# Antibody Fv variants against a PemK-like protein

The surface covered by this antibody Fv lay across several strands of a PemK-like protein from Eubacteriales and extended onto the neighbouring helices and loops. It presented a mix of hydrophobic side chains, charged side chains and exposed backbone.

Target sequence: MIGKIYWVIFKYYDNVKHSMSFKKRPVLIIGEADRKDYVVLPISRVTRKEHLDMRYDFEMQGKDYPALLLKATSYVRTHKQTVVNIGELAECIADFREEYPEAYISVMALVEEFQKELINKAF

Starting Fv: VH: QVQLQQSGPRLVRPSQTLSLTCAISGDSSSPVLSLGSWIRQSPSRGLEWLGRTPLQISGFNDYAVSVKSRITVNPDTSRNQFTLQLNSVTPEDTALYYCARQPSDDPPGYFDYWGQGTLVTVSS VL: QSALTQPASVSGSPGQSITISCTGTSSDVLAGRSVTWYQQHPDKAPKVLLYYVNKRASGVSSRFSGSKSGNTASLTISGLQAEDQADYHCSSRAGIEEFVFGGGTKLTVL

Co-folded model of the target and the binder:
């Protein structure tokens, strides 16, 4: 599981519809958590540039990552860790760590850097 | 053991809708979502993937470009089934139709269990 | 969207090794390691042999191996046996939401 990219189906409350809705998002699995939960990094196209984090958004262009089958420039959001349950994993898209080991190391270095900042600020 | 059993008519008239059902039994219920696909085979075109759906939730279909204007694939979670509807058929849609399951917890994307096949003829 | 090209037929004698090629016609086909090989005997559904280029499906003999170089994937069958006589199909992702198949290769064991 760790190092693989999956489609995940997220449930969310839609304030416009006043009901629960679903969306599908790619994520990179970086760790395990309790009770078959996984720590993941979201992958997003980030269409509004003011929402990009110049330090922690890891850029992936389709030409540099052909095995990921990206339709547009996408970003691994290393500062936006979340937890997903195994039952929300829809499909494995790629083994990112196996296909792109140097990129995986770079992503994990950003995760480490962000975690150090988080911990330092919490004290 | 997982088994896929297909049902549906074998003869369809041109311009009508081809409808098939795939029933799944023996599934050990992976904690990861499973996907069901429809694939057809003809002597002139070989194997063609048509479309898929997650088996547990609707609204996340993927369809082949060649048929996406005419195809619908839906899960029926209450009956552990998924269906194919292909509208406006022509004799070129004559083929052996398979349903297949895709495991979702391995690297992409192979079909590990297949139905028995249904030969569908489109003619007047 | 582009097709996968396979030779129409190959042949070999028992005990020999043979290789079946699968070539994509665009950069969207055979990208990365999304390559699967199926064996199909007459009047039967396809059966997966290899996926992710070279991973063997459960119960598949180590005589079956796979590789990929550039836009060409290869299935190699060593120690050819009579029961290997079948049609062989390659498959790949075409973009993140589609699958494509090659035209198939008929293997004859002489």
């Amino acid at each position: 599981m760790i190092g693989k990219i999956y489609w995940v189906i997220f449930k969310y409350y839609d304030n416009v519809k006043h009901s629960m809705s679903f969306k599908k998002r790619p994520v990179l699995i970086i760790g395990e958590a309790d009770r078959k939960d996984y720590v993941v990094l979201p992958i997003s196209r980030v269409t509004r540039k003011e929402h990009l984090d110049m330090r922690y958004d890891f850029e992936m262009q389709g030409k540099d990552y052909p095995a990921l089958l990206l339709k547009a420039t996408s970003y691994v959001r290393t500062h936006k860790q979340t937890v997903v349950n195994i039952g929300e994993l829809a499909e494995c898209i790629a083994d990112f760590r196996e296909e792109y080991p140097e990129a995986y190391i770079s992503v994990m270095a950003l995760v480490e850097e962000f975690q150090k900042e988080l911990i330092n600020k919490a004290f | 053991q997982v088994q896929l059993q297909q049902s549906g008519p074998r003869l369809v008239r041109p311009s009508q809708t081809l409808s098939l059902t795939c029933a799944i039994s023996g599934d050990s219920s992976s904690p990861v979502l499973s996907l069901g696909s429809w694939i057809r085979q003809s002597p002139s075109r070989g194997l063609e993937w048509l479309g898929r759906t997650p088996l547990q939730i609707s609204g996340f279909n993927d369809y082949a470009v060649s048929v996406k204007s005419r195809i619908t694939v839906n899960p029926d979670t209450s009956r552990n089934q998924f269906t194919l509807q292909l509208n406006s058929v022509t004799p070129e849609d004559t083929a052996l139709y398979y349903c297949a399951r895709q495991p979702s917890d391995d690297p992409p994307g192979y079909f590990d269990y297949w139905g028995q096949g249904t030969l569908v003829t489109v003619s007047s | 969207q582009s097709a996968l090209t396979q030779p129409a037929s190959v042949s070999g004698s028992p005990g020999q090794s043979i290789t079946i090629s699968c070539t994509g016609t665009s950069s969207d086909v055979l990208a990365g390691r999304s390559v699967t090989w199926y064996q199909q005997h007459p009047d039967k559904a396809p059966k997966v042999l290899l996926y992710y280029v070279n991973k063997r499906a459960s119960g598949v003999s180590s005589r079956f191996s796979g590789s990929k170089s550039g836009n060409t994937a290869s299935l190699t069958i060593s120690g050819l046996q009579a029961e290997d006589q079948a049609d062989y199909h390659c498959s790949s992702r075409a973009g993140i939401e589609e699958f494509v198949f090659g035209g198939g290769t008929k293997l004859t064991v002489l």

All structures and outcomes here are computed predictions, with no experiment behind them. Residues are numbered sequentially along each chain, not by an antibody scheme. Each round was compared with the baseline, the best design up to that point.

1. Heavy-chain Pro31Met and Ser104Lys, made together, ranked worse than the starting design. Pro31 in CDR-H1 had rested against target Ile86 and formed a backbone hydrogen bond with target Gly87, while Ser104 in CDR-H3 had bonded backbone to backbone with target Cys92. The variant could not be placed reliably on the target, and neither swap could be blamed individually.

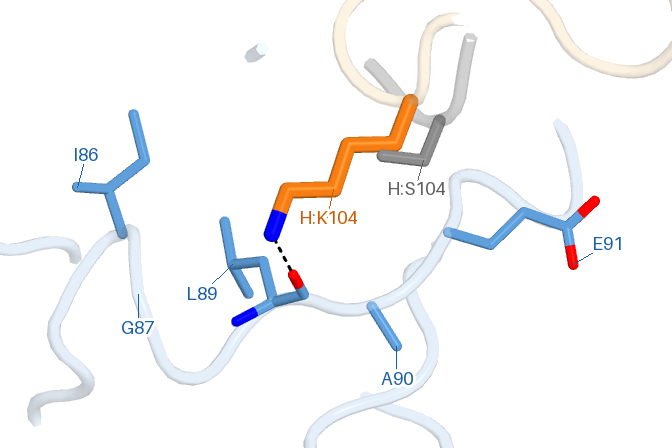
Heavy-chain Ser104Lys is shown near target Leu89, Ala90 and Glu91, with the old side chain gray, the new one orange and target residues blue. In every panel, a dashed line is a polar contact in that particular model; some don't hold up in repeat predictions, and the text doesn't count them.

2. With heavy-chain Leu33Asp and Ile57Val, predicted binding was far weaker. Leu33 had lain against target Ile9 and Ala90, and Ile57 against target Ile9 and Phe22. Putting a charge on this hydrophobic patch while shortening another side chain that covered it was plausibly costly, but there was no dependable pose, and the two effects were not separated.

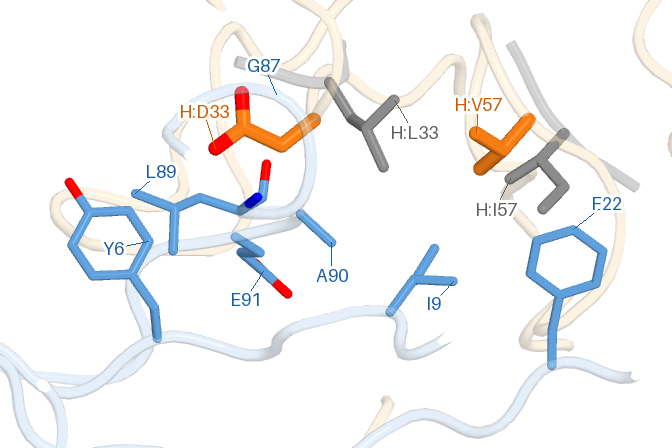
Heavy-chain Leu33Asp and Ile57Val are laid onto the earlier design's pose, beside target Ile9, Phe22, Leu89 and Ala90.

3. Heavy-chain Asp106Ala ranked worse. This CDR-H3 aspartate had only grazed target Tyr6 and Cys92, and the variant's position on the target was uncertain. The contacts did not explain the loss.

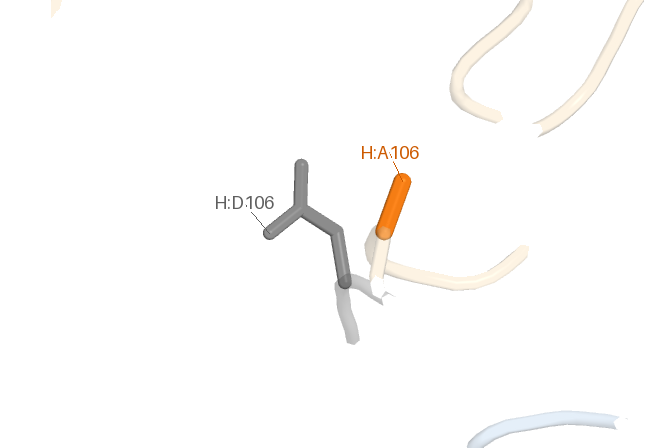
Heavy-chain Asp106Ala is shown with no target residue close enough to draw.

4. Heavy-chain Asp106Leu also weakened predicted binding. Like alanine, the larger hydrophobic side chain gave no trustworthy complex, so it remained unclear why such a peripheral position mattered in the starting design.

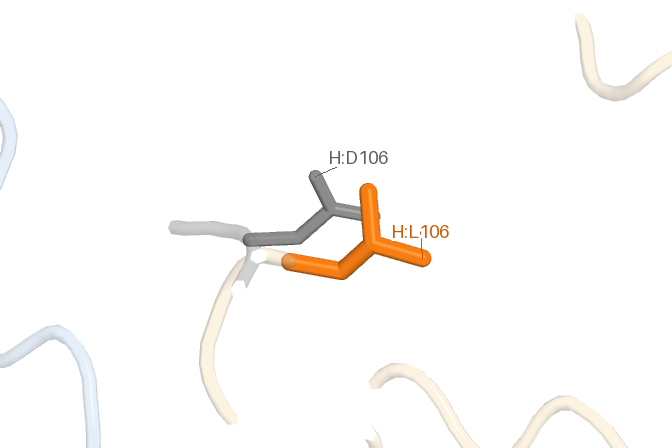
Heavy-chain Asp106Leu appears without target residues, none being near enough.

5. After heavy-chain Pro107Asp, the design ranked far worse. The proline had made only glancing contact with target Lys4 and Cys92, and the aspartate variant had no reliable pose. Because proline restricts the backbone, the swap may have disturbed the shape of CDR-H3, although the added charge could also have contributed.

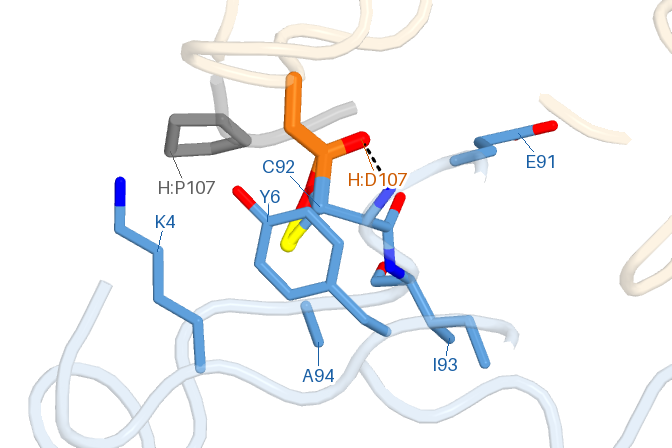
Heavy-chain Pro107Asp is shown with target Lys4, Tyr6 and Glu91 through Ala94.

6. Heavy-chain Phe60Glu made predicted binding far weaker. The CDR-H2 ring had covered target Ile9, Phe22, Lys23 and Lys24. Glutamate might in principle have paired with the lysines, but no convincing complex emerged, suggesting that this spot needed nonpolar packing. The starting design remained the baseline.

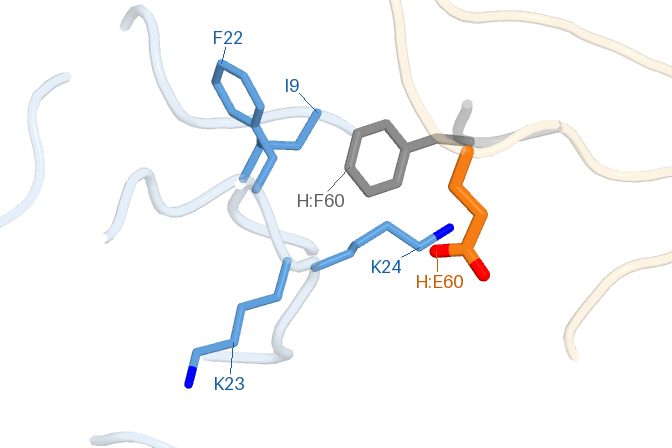
Heavy-chain Phe60Glu is laid onto the earlier design's pose, next to target Ile9, Phe22, Lys23 and Lys24.

7. Heavy-chain Pro108Gly ranked better and became the baseline. Proline had pressed against target Cys92 and Ile93, whereas glycine formed a backbone hydrogen bond with Cys92. Glycine has the amide hydrogen that proline lacks and is more flexible, which probably let CDR-H3 pair more closely with the target strand. Elsewhere, heavy-chain Asp62 gained a salt bridge with target Lys24.

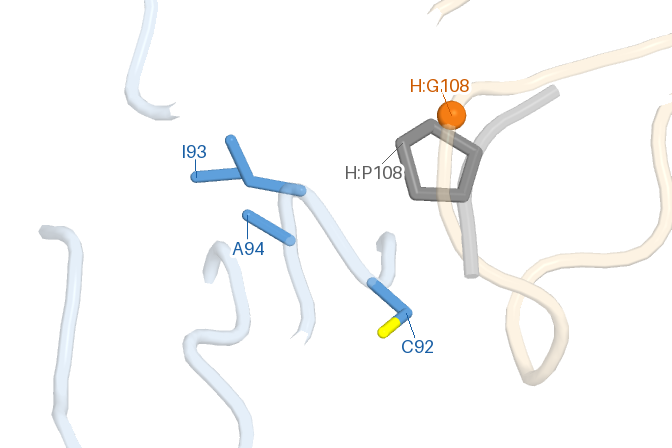
Heavy-chain Pro108Gly is shown alongside target Cys92, Ile93 and Ala94.

8. Heavy-chain Pro31Trp left predicted binding about the same and was not kept. The tryptophan found no lasting contact with the target. Heavy-chain Leu33 took over the proline's packing against target Ile86, but lost its contacts with target Leu89 and Ala90, including the backbone hydrogen bond to Leu89. CDR-H1 appeared to accommodate the large ring without profiting from it.

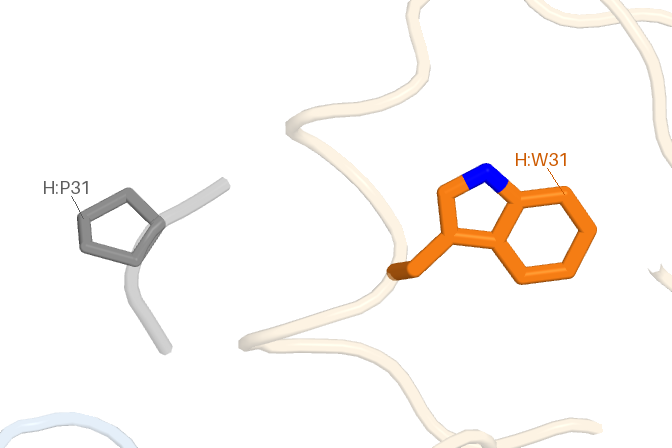
Heavy-chain Pro31Trp is shown with the old binder laid onto the new pose and no target residue within drawing range.

9. Light-chain Ile96Glu with Phe99Trp ranked far worse. In CDR-L3, Ile96 had nestled against target Trp7, Leu69 and Ile93, while Phe99 had scarcely reached target Glu91. A carboxylate would be expected to suit that hydrophobic cluster poorly, and the larger ring may have crowded the loop. Without a reliable pose or single swaps, the cause stayed unresolved.

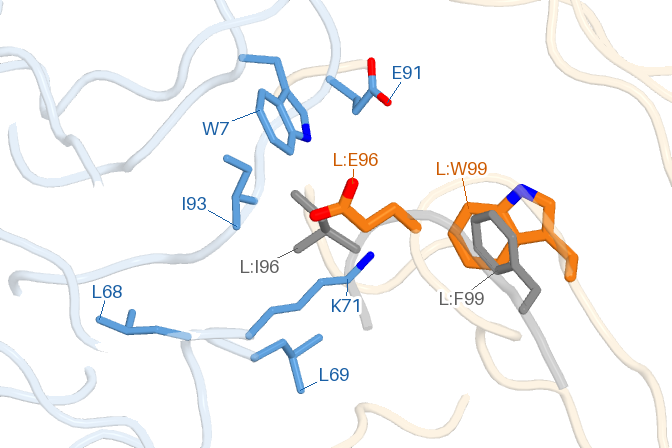
Light-chain Ile96Glu and Phe99Trp are shown among target Trp7, Leu69, Lys71, Glu91 and Ile93.

10. Heavy-chain Phe60Ile ranked about level with the baseline, which kept its phenylalanine. Isoleucine still touched target Ile9, Phe22 and Lys24, though not Lys23, and light-chain Glu97 lost its salt bridge to target Lys71. Taken with the glutamate of round 6, this suggested that hydrophobic character mattered more here than an aromatic ring.

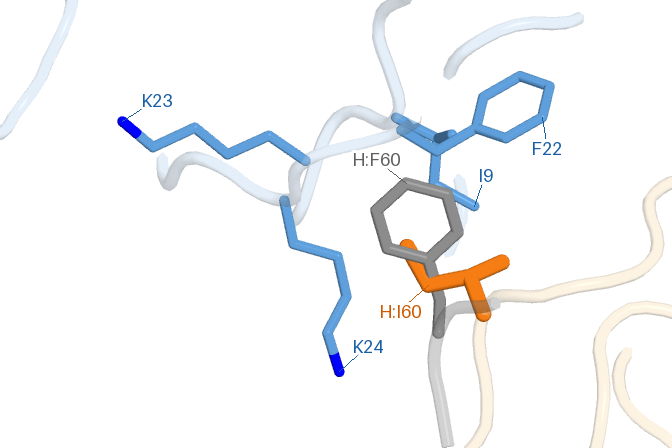
Heavy-chain Phe60Ile is shown facing target Ile9, Phe22, Lys23 and Lys24.

11. With heavy-chain Pro54Leu, predicted binding was stronger, and the swap was carried forward. The CDR-H2 proline had only brushed target Ile9, but leucine packed against both Ile9 and Ala90. Fuller coverage of the hydrophobic patch was the likely benefit. Nearby, heavy-chain Leu33 gained contact with target Gly87 and lost its backbone hydrogen bond to target Leu89.

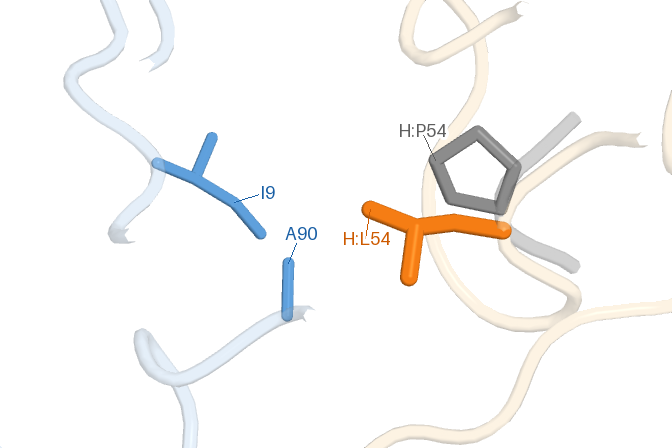
Heavy-chain Pro54Leu is shown beside target Ile9 and Ala90.

12. Heavy-chain Asp106Ala, repeated on the current baseline, left the ranking essentially unchanged and was not adopted. Both side chains merely skimmed target Cys92. Heavy-chain Gly108 added a backbone hydrogen bond with target Ile93, and light-chain Tyr52 added packing against target Glu99, without evident benefit. Since this swap had ranked worse in round 3, its effect apparently depended on the surrounding sequence.

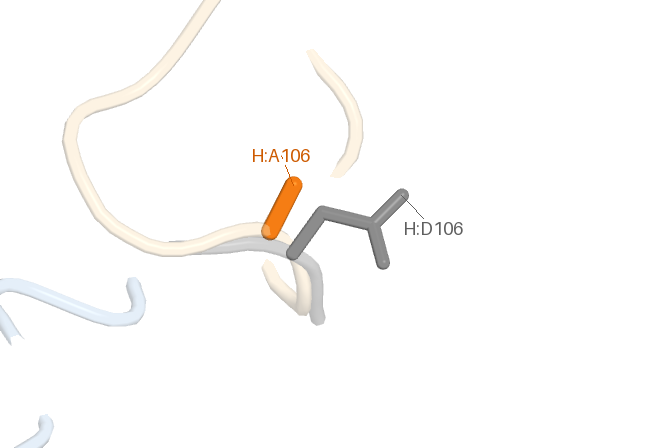
Heavy-chain Asp106Ala is shown in close-up, with no target residue near enough to include.

13. The combination of heavy-chain Leu35Tyr and Asp106Ala ranked better, and both swaps entered the baseline. Tyr35 preserved the leucine's packing against target Glu91 and added a hydrogen bond to target Lys24, which lost its salt bridge with heavy-chain Asp62. Ala106 still hardly met target Cys92. The contacts gained in round 12 reappeared, and light-chain Tyr52 also reached target Ala94. Because Asp106Ala alone had been neutral on this baseline, the gain probably came from the tyrosine, whose ring can pack while its hydroxyl bonds, though cooperation between the swaps was not excluded.

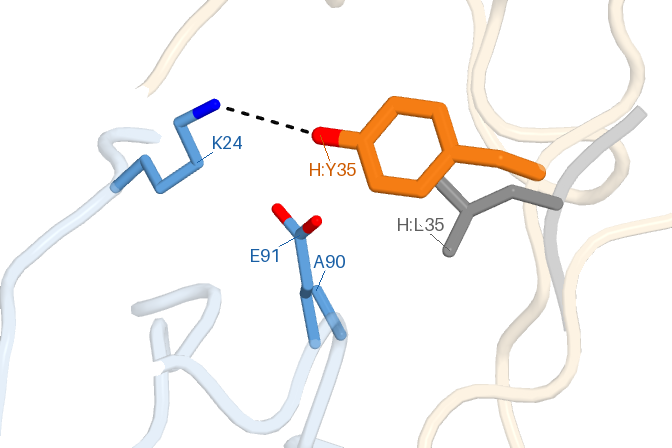
Heavy-chain Leu35Tyr is shown with target Lys24, Ala90 and Glu91.

14. Light-chain Arg93Glu left predicted binding far weaker. Contact with target Leu69 survived, but the salt bridge to target Glu91 gave way to a close approach of negative charges. Heavy-chain Gly108 lost its backbone bonds to target Cys92 and Ile93, and heavy-chain Leu54 came off target Ala90. A new backbone bond from light-chain Gly32 to target Ala67 and packing of light-chain Arg33 against target Leu69 did not compensate. Repulsion at Glu91 probably shifted the wider interface.

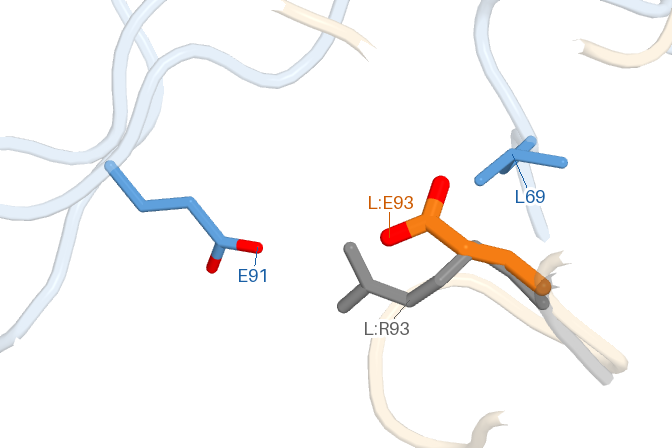
Light-chain Arg93Glu is shown next to target Leu69 and Glu91.

The best design overall came from round 13 and ranked far better than the start. It carried heavy-chain Leu35Tyr, Pro54Leu, Asp106Ala and Pro108Gly, with the light chain unchanged.

Final Fv: VH: QVQLQQSGPRLVRPSQTLSLTCAISGDSSSPVLSYGSWIRQSPSRGLEWLGRTLLQISGFNDYAVSVKSRITVNPDTSRNQFTLQLNSVTPEDTALYYCARQPSDAPGGYFDYWGQGTLVTVSS VL: QSALTQPASVSGSPGQSITISCTGTSSDVLAGRSVTWYQQHPDKAPKVLLYYVNKRASGVSSRFSGSKSGNTASLTISGLQAEDQADYHCSSRAGIEEFVFGGGTKLTVL

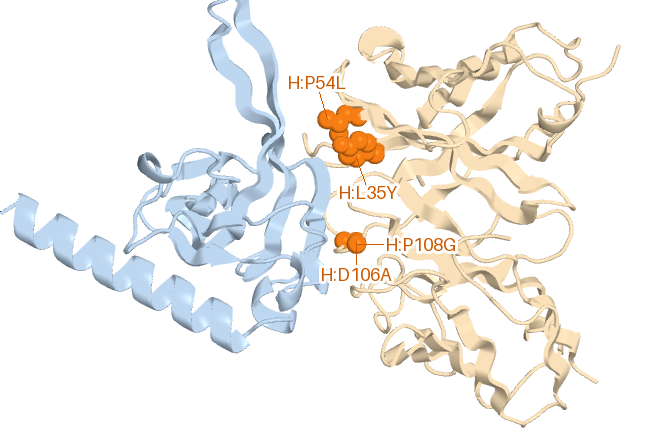
The whole final complex is shown with the target pale blue, the binder pale orange and the side chains that differ from the start as orange spheres.

The predictions favored a binder that covered the target's Ile9, Phe22 and Ala90 patch with hydrophobic side chains: leucine at heavy-chain 33 and 54, isoleucine at 57, and phenylalanine or isoleucine at 60. Light-chain Ile96 played a similar part against target Trp7, Leu69 and Ile93. Along target Cys92 and Ile93, the preferred arrangement was backbone pairing through heavy-chain Ser104 and Gly108, with proline retained at 107.

Around target Glu91, the predictions favored positive charges and hydrogen bonding, supplied by light-chain Arg93 and heavy-chain Arg52 and Gln102, with heavy-chain Tyr35 reaching across to target Lys24. Light-chain Arg33, Lys55 and Glu97 completed the modelled interface through salt bridges to target Glu99, Glu98 and Lys71, respectively, although those positions were never varied. Heavy-chain 31 tolerated tryptophan, and 106 tolerated alanine in the later designs. The clearest thing to avoid was new negative charge on the hydrophobic patches, at heavy-chain 107 or beside target Glu91: every variant that introduced it, alone or with another swap, ranked far worse.